# Mutating an antibody Fv against an ArsR/SmtB family transcription factor

The starting design was an antibody Fv modelled against the metalloregulator ArsR/SmtB family transcription factor of Nicoliella spurrieriana. Every structure and binding effect here was computed rather than measured.

Starting design: VH: EVQLQESGPSLVKPSQTLSLTCSVTGDVLGVIYFNWIRKFPGNKLEYMGYINNQGSIVYSPSLKSRISITRDTSKNQHYLQLNSVTSEDTATYYCASLVFLAGKLEAYWGQGTTLTVSS VL: DIVMTQSHKFMSTSVGHRVSITCKASQDVSFLLAWYQQKPGQSPKLLIYWADDRATGVPDRFTGSGSGTDFTLTISNVQSEDLADYFCQQNIFRHSTFGGGTKLEIK

Target: MLSNINRLKILYLLDGQALSVNQIAEAIQLEQSAVSHQLKILRDFQLVNVNQVGKNKEYQVDDPHIFDIINEAVEHSDHVMRGVEHGK

Numbering is sequential along each chain. Binder residues carry VH or VL, and all others belong to the target.

VH lay mainly over a target loop. VH Y33 and VH Y50 hydrogen-bonded to D15, VH N52 and VH I32 rested on G16 and Q17, and VH F100 reached the helical A27.

VL covered the helices. VL F31 lay against I5, L8 and K9, and VL W50, VL N91 and VL F93 surrounded Y12. VL F93 and VL R94 met F67, while VL Q27 hydrogen-bonded to E75.

## VH Y to F at position 50, G to S at 103, L to E at 105

This mutant scored about level with the start, which remained the running best. Without a hydroxyl, VH F50 lost the bond to D15, and VH E105 made no lasting contact. VH S103 settled against E26, perhaps offsetting the losses.

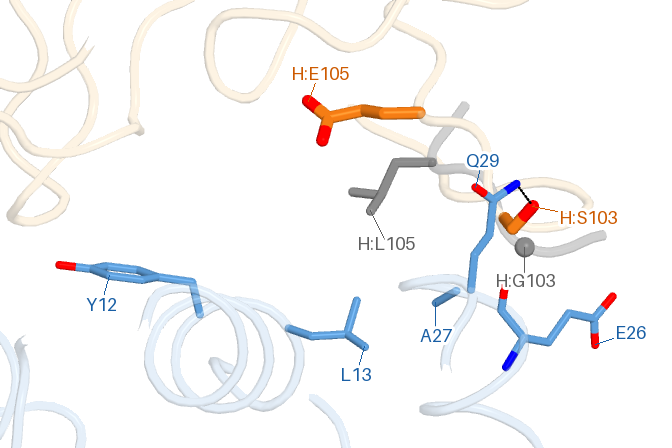
VH G to S at 103 and L to E at 105 near Y12, E26 and A27, with old side chains gray, new ones orange and target residues blue. In every panel, a dashed line is a polar contact in that particular model; some don't hold up in repeat predictions, and the text doesn't count them.

## VL N to D at position 91

The mutant was a better predicted binder and became the running best. VL D91 kept the hydrogen bond to Y12 and now also packed against it. A carboxylate is a stronger acceptor than an amide for a tyrosine hydroxyl, which may explain the gain.

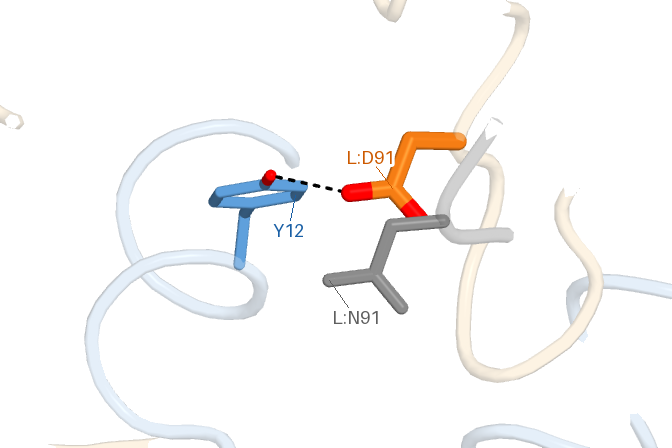
VL N to D at 91 beside Y12.

## VH F to I at position 100, A to G at 102; VL I to Y at 92

These mutations were predicted to be tolerated, without clear gain, and were not kept. VH F100 had covered L13, L19, Q23 and A27, whereas the smaller isoleucine held only L13. VH G102 and VL Y92 merely grazed the target. The pose shifted, and new hydrogen bonds from VH N52 to D15 and VH S56 to the P64 backbone may have compensated.

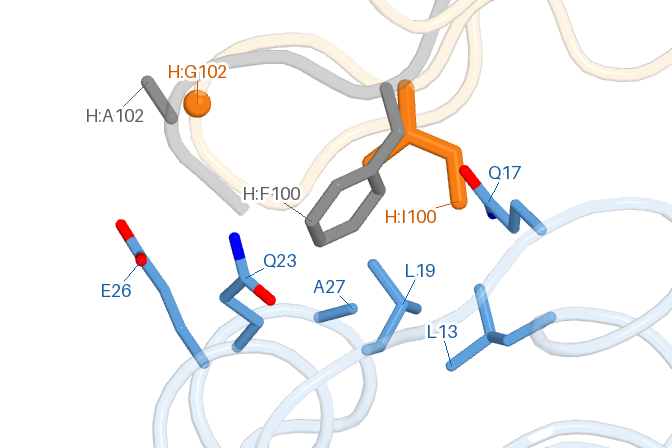
VH F to I at 100 and A to G at 102 near L13, L19, E26 and A27.

## VL D to I at position 28, F to P at 93, R to P at 94

The mutant scored below the running best and could not be placed reliably. VL D28 had made little contact, but VL F93 had lain among L8, L11, Y12, F67 and I70, and VL R94 had formed a salt bridge with D15. Two prolines removed those side chains and may have distorted the loop.

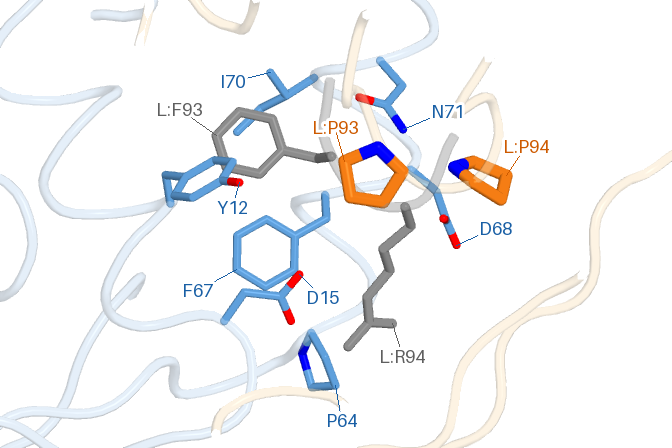
VL F to P at 93 and R to P at 94, overlaid on the earlier pose near Y12, D15 and F67.

## VL R to N at position 94

This single mutation was predicted to be damaging. No trustworthy pose emerged, but asparagine is short and neutral, so it could not reproduce the salt bridge to D15 and probably offered F67 less surface.

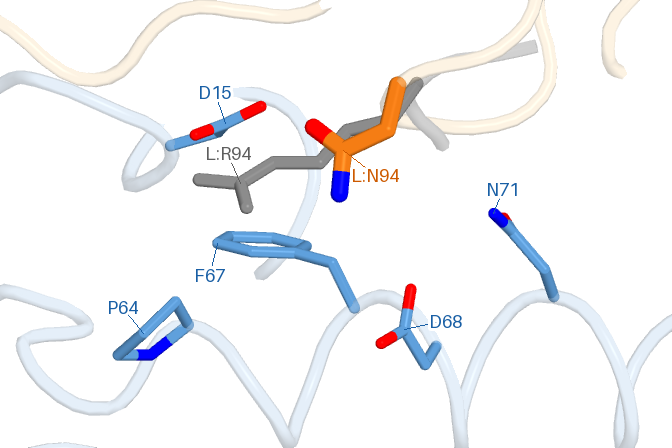
VL R to N at 94 near D15 and F67.

## VL R to M at position 94

Methionine gave a far poorer predicted binder, again with an uncertain pose. It resembles arginine's long nonpolar stem but has no charge, suggesting that packing on F67 could not substitute for pairing with D15.

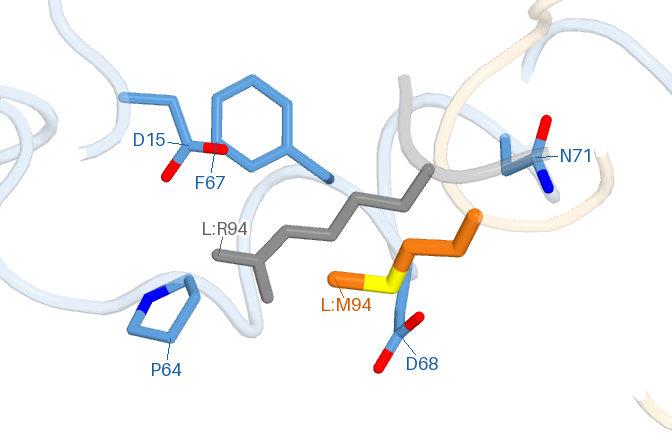
VL R to M at 94 near D15 and F67.

## VL Q to Y at position 27, F to W at 31, I to T at 92

This combination scored far below the running best, with no dependable placement. Previously VL Q27 had bonded to the E75 backbone, VL F31 had fitted against I5, L8 and K9, and VL I92 had met N71. Larger rings may have fitted these helices poorly, but no single mutation could be blamed.

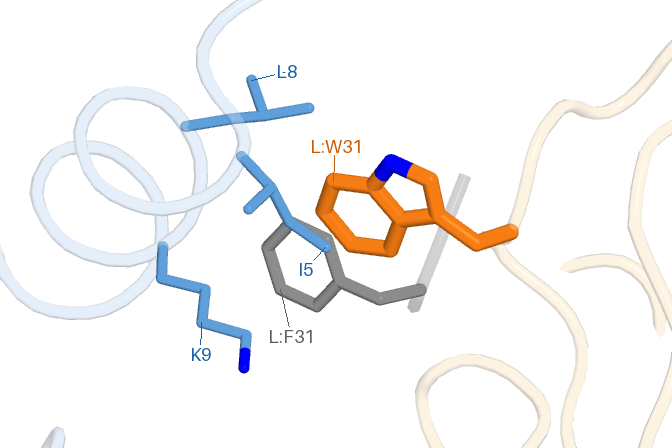
VL F to W at 31 beside I5, L8 and K9.

## VH S to T at position 56, A to G at 102; VL L to F at 32

Together these were predicted to be advantageous, and all entered the running best. In a shifted pose, two formerly idle positions engaged: VH T56 hydrogen-bonded to the G16 backbone, and VH G102 bonded backbone to backbone with E26, perhaps helped by glycine's flexibility. The larger VL F32 added L8 to the existing Y12 contact. Any of these could have contributed.

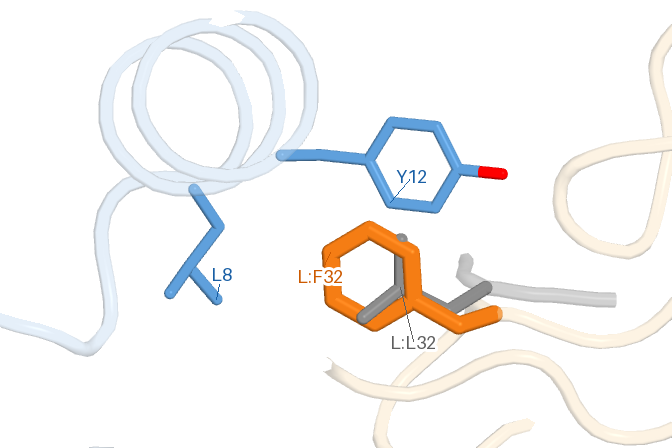
VL L to F at 32 beside L8 and Y12.

## VH Y to N at position 33, F to I at 100; VL F to Y at 31

The result was a much poorer predicted binder. VH N33 lost the hydrogen bond to Q17, and VH I100 kept L13 but gave up Y12 and A27. VL Y31 held I5 but left L8 and K9, possibly because its hydroxyl suited that largely nonpolar patch poorly. The three effects could not be separated.

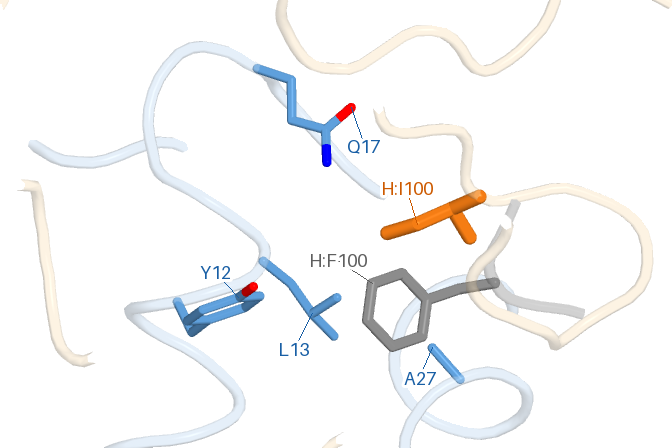
VH F to I at 100 near Y12, L13 and A27.

## VL I to Y at position 92

Alone, this mutation was predicted to be strongly damaging. Isoleucine had only brushed N71, while tyrosine lay against I70, N71 and V74. However, the pose moved, and VH lost its L19 contact and hydrogen bonds to G16 and Q17, although it gained one to D15. Extra local packing apparently came at the expense of the fit elsewhere.

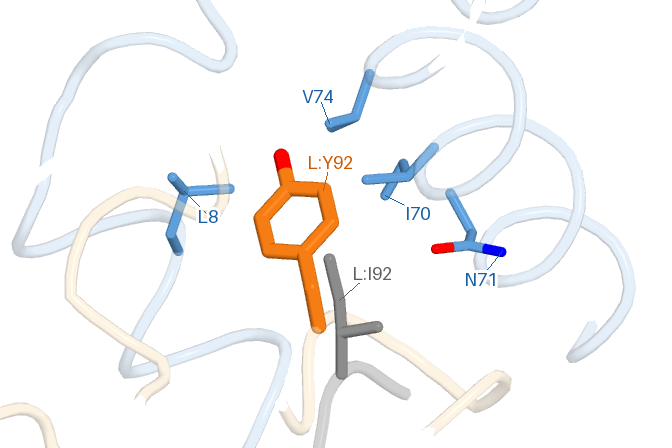
VL I to Y at 92 near I70, N71 and V74.

## VH V to Y at position 31, G to F at 103, K to L at 104

The mutant scored far below the running best and yielded no credible pose. VH V31 had rested on L19, VH G103 had bonded to the E26 backbone, and VH K104 had skimmed A27. Aromatic rings at the first two sites may have prevented that close approach.

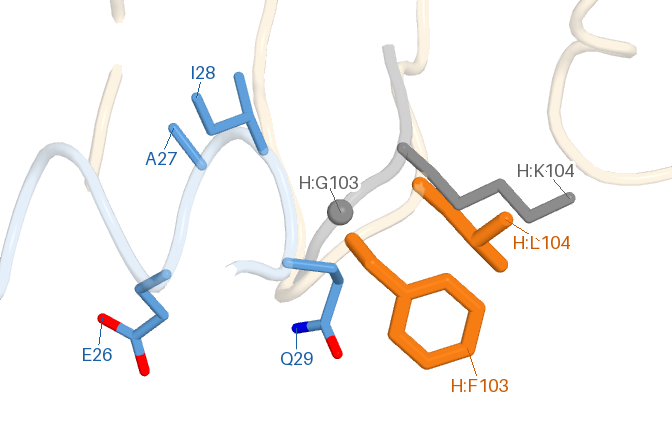
VH G to F at 103 and K to L at 104, overlaid on the earlier pose near E26 and A27.

## VH F to Y at position 100; VL D to L at 91, F to M at 93

Predicted binding was far poorer, and the pose was unresolved. All three original residues had contacted Y12. VL L91 could form no side-chain hydrogen bond, and VL M93 lacked the ring that had covered the patch around Y12 and F67. Either loss was a plausible cause, as was the hydroxyl added by VH Y100.

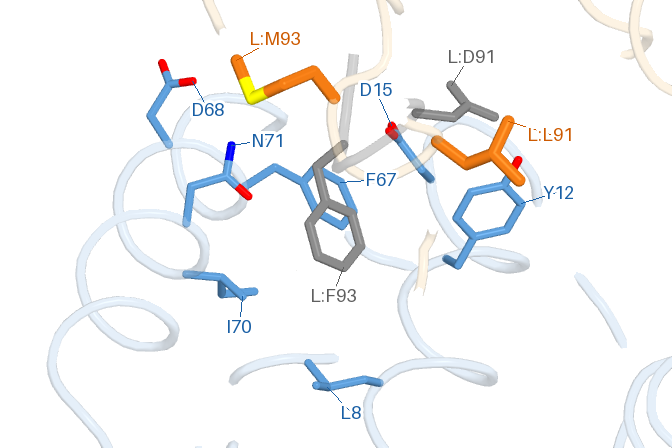
VL F to M at 93 and D to L at 91, overlaid on the earlier pose near Y12 and F67.

## VL Q to I at position 27, D to S at 53, R to E at 94

These mutations were predicted to be severely damaging. VL I27 lost E75, and VL S53 lost a faint contact with K9. VL E94 gave up the D15 salt bridge and put a negative charge near D68. Given the earlier single mutants at this position, that reversal probably contributed.

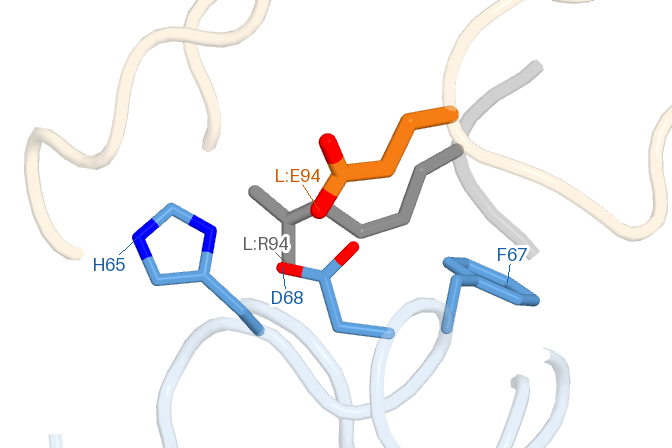
VL R to E at 94 near F67 and D68, with the old binder overlaid on the new pose.

## VH G to S at position 102, K to D at 104; VL D to P at 91

This was a far poorer predicted binder, with no reliable pose. Proline removed the carboxylate beside Y12. VH S102 may have hindered the backbone bond to E26, and that acidic residue may have repelled VH D104.

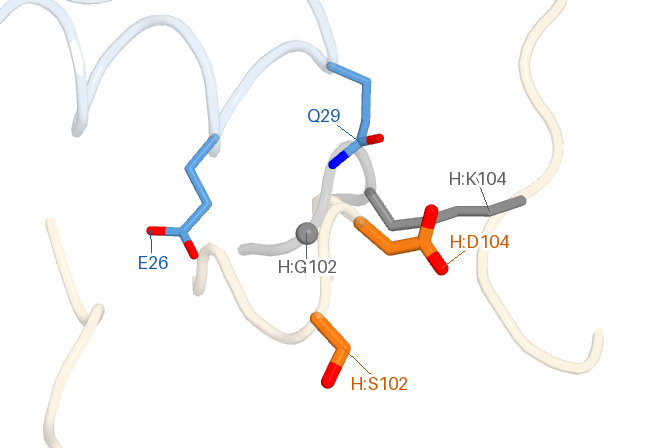
VH G to S at 102 and K to D at 104, overlaid on the earlier pose near E26 and Q29.

## VH N to Q at position 53, V to R at 58; VL R to G at 94

The trio scored far below the running best. VH Q53 stayed peripheral, and VH R58 gained a salt bridge to D68, but VL G94 lost the one to D15. The pose shifted, breaking VH bonds to G16 and Q17. The new charge pair apparently could not make up for these losses.

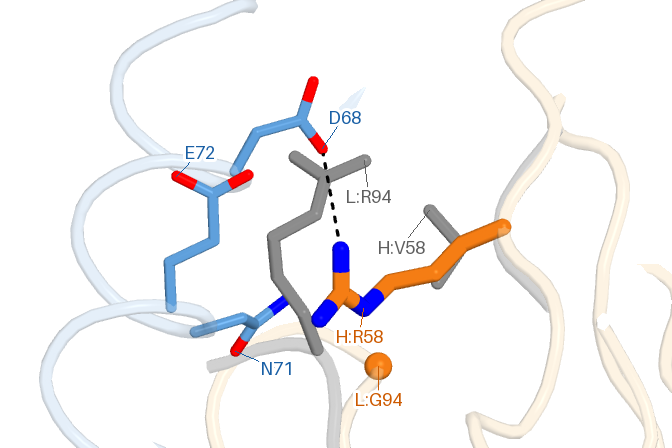
VL R to G at 94 and VH V to R at 58 near D68, with the old binder overlaid on the new pose.

## VH G to S at position 103

Serine here made a poorer predicted binder. The backbone bond to E26 gave way to contact with Q29, and the shifted pose separated VH V31 from L19. The mutation had appeared in a tolerated combination before that bond existed, so glycine may have mattered more once the loop sat closer.

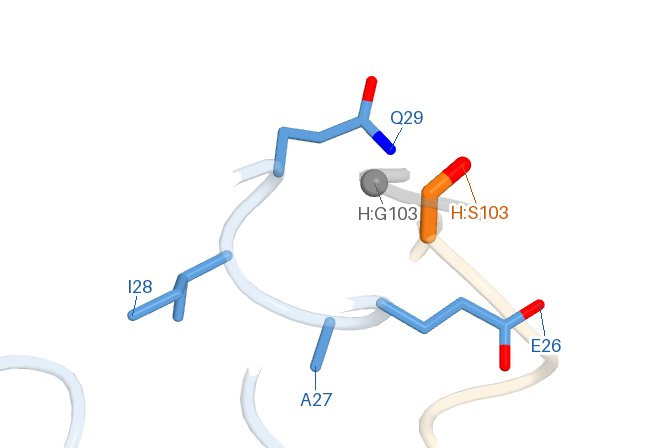
VH G to S at 103 near E26 and Q29.

## VH Y to F at position 33, G to A at 102; VL I to L at 92

The set was predicted to be damaging. VH F33 rested on D15 but no longer bonded to Q17, and VH A102 lost the backbone bond to E26. Those losses seemed to outweigh VL L92 packing against N71 and V74 and a bond gained between VH Y50 and D15.

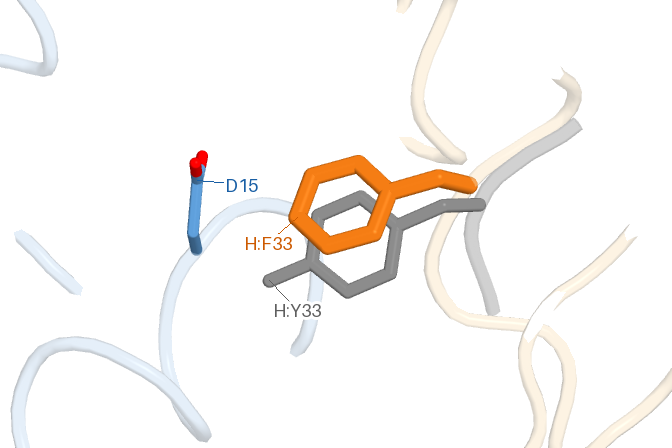
VH Y to F at 33 beside D15, with the old binder overlaid on the new pose.

## VH V to I at position 31, L to M at 98, F to I at 100

This mutant scored above the running best and replaced it. The longer VH I31 reached L13 as well as L19, VH I100 kept L13 and A27 but left Y12, and VH M98 made no steady contact. VH Y33 now met Y12, and VH G102 added a backbone bond to A27, although VL W50 lost some packing. Having also appeared in level and much poorer mutants, VH I100 could not be credited alone.

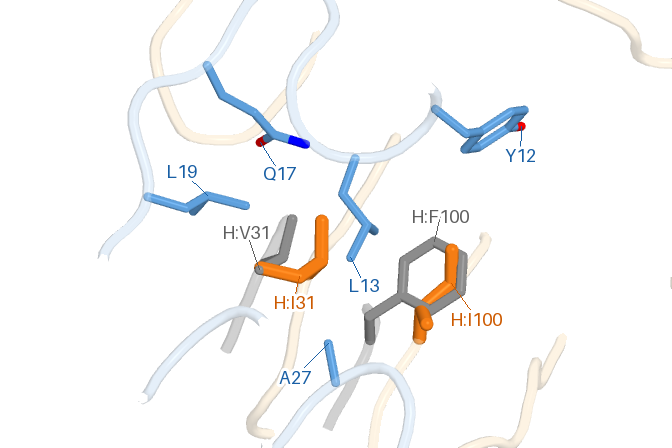
VH F to I at 100 and V to I at 31 near L13, L19 and A27.

## The final design and what the target favored

That last mutant was the best overall, a far better predicted binder than the start, with a moderately confident interface. It carried VH I31, T56, M98, I100 and G102, and VL F32 and D91.

Final design: VH: EVQLQESGPSLVKPSQTLSLTCSVTGDVLGIIYFNWIRKFPGNKLEYMGYINNQGTIVYSPSLKSRISITRDTSKNQHYLQLNSVTSEDTATYYCASMVILGGKLEAYWGQGTTLTVSS VL: DIVMTQSHKFMSTSVGHRVSITCKASQDVSFFLAWYQQKPGQSPKLLIYWADDRATGVPDRFTGSGSGTDFTLTISNVQSEDLADYFCQQDIFRHSTFGGGTKLEIK

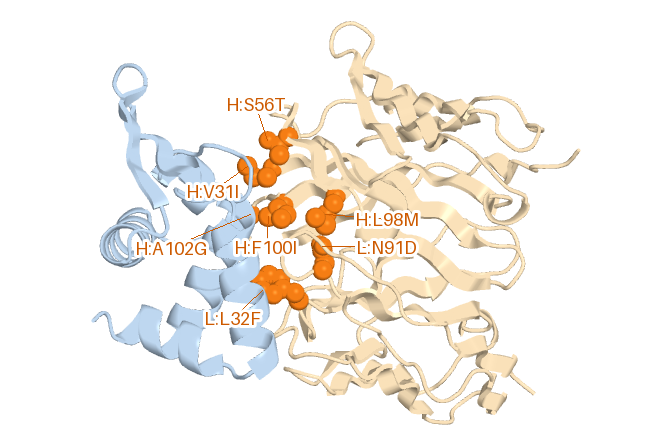
The final complex, with the target pale blue, the binder pale orange and side chains that differ from the start as orange spheres.

The clearest predicted preferences, each isolated by single mutations, were aspartate at VL 91 to bond with Y12, arginine at VL 94 to pair with D15, and glycine at VH 103 once its loop lay against E26 and A27.

Combined mutations gave less certain guidance. On the helices, the predictions favored phenylalanines at VL 31, 32 and 93, covering I5, L8, Y12 and F67. Around L13, they favored medium-sized hydrophobic residues at VH 31 and 100. The loop at G16 and Q17 suited hydrogen-bonding side chains such as VH Y33, VH N52 and VH T56, while glycine at VH 102 suited backbone pairing with E26 and A27.

The predictions argued against neutral or acidic replacements for VL R94, prolines in that loop, and side chains on the two VH glycines. They also disfavored tyrosine at VL 92 in the later pose, where it gained local contacts while VH lost hydrogen bonds to G16 and Q17.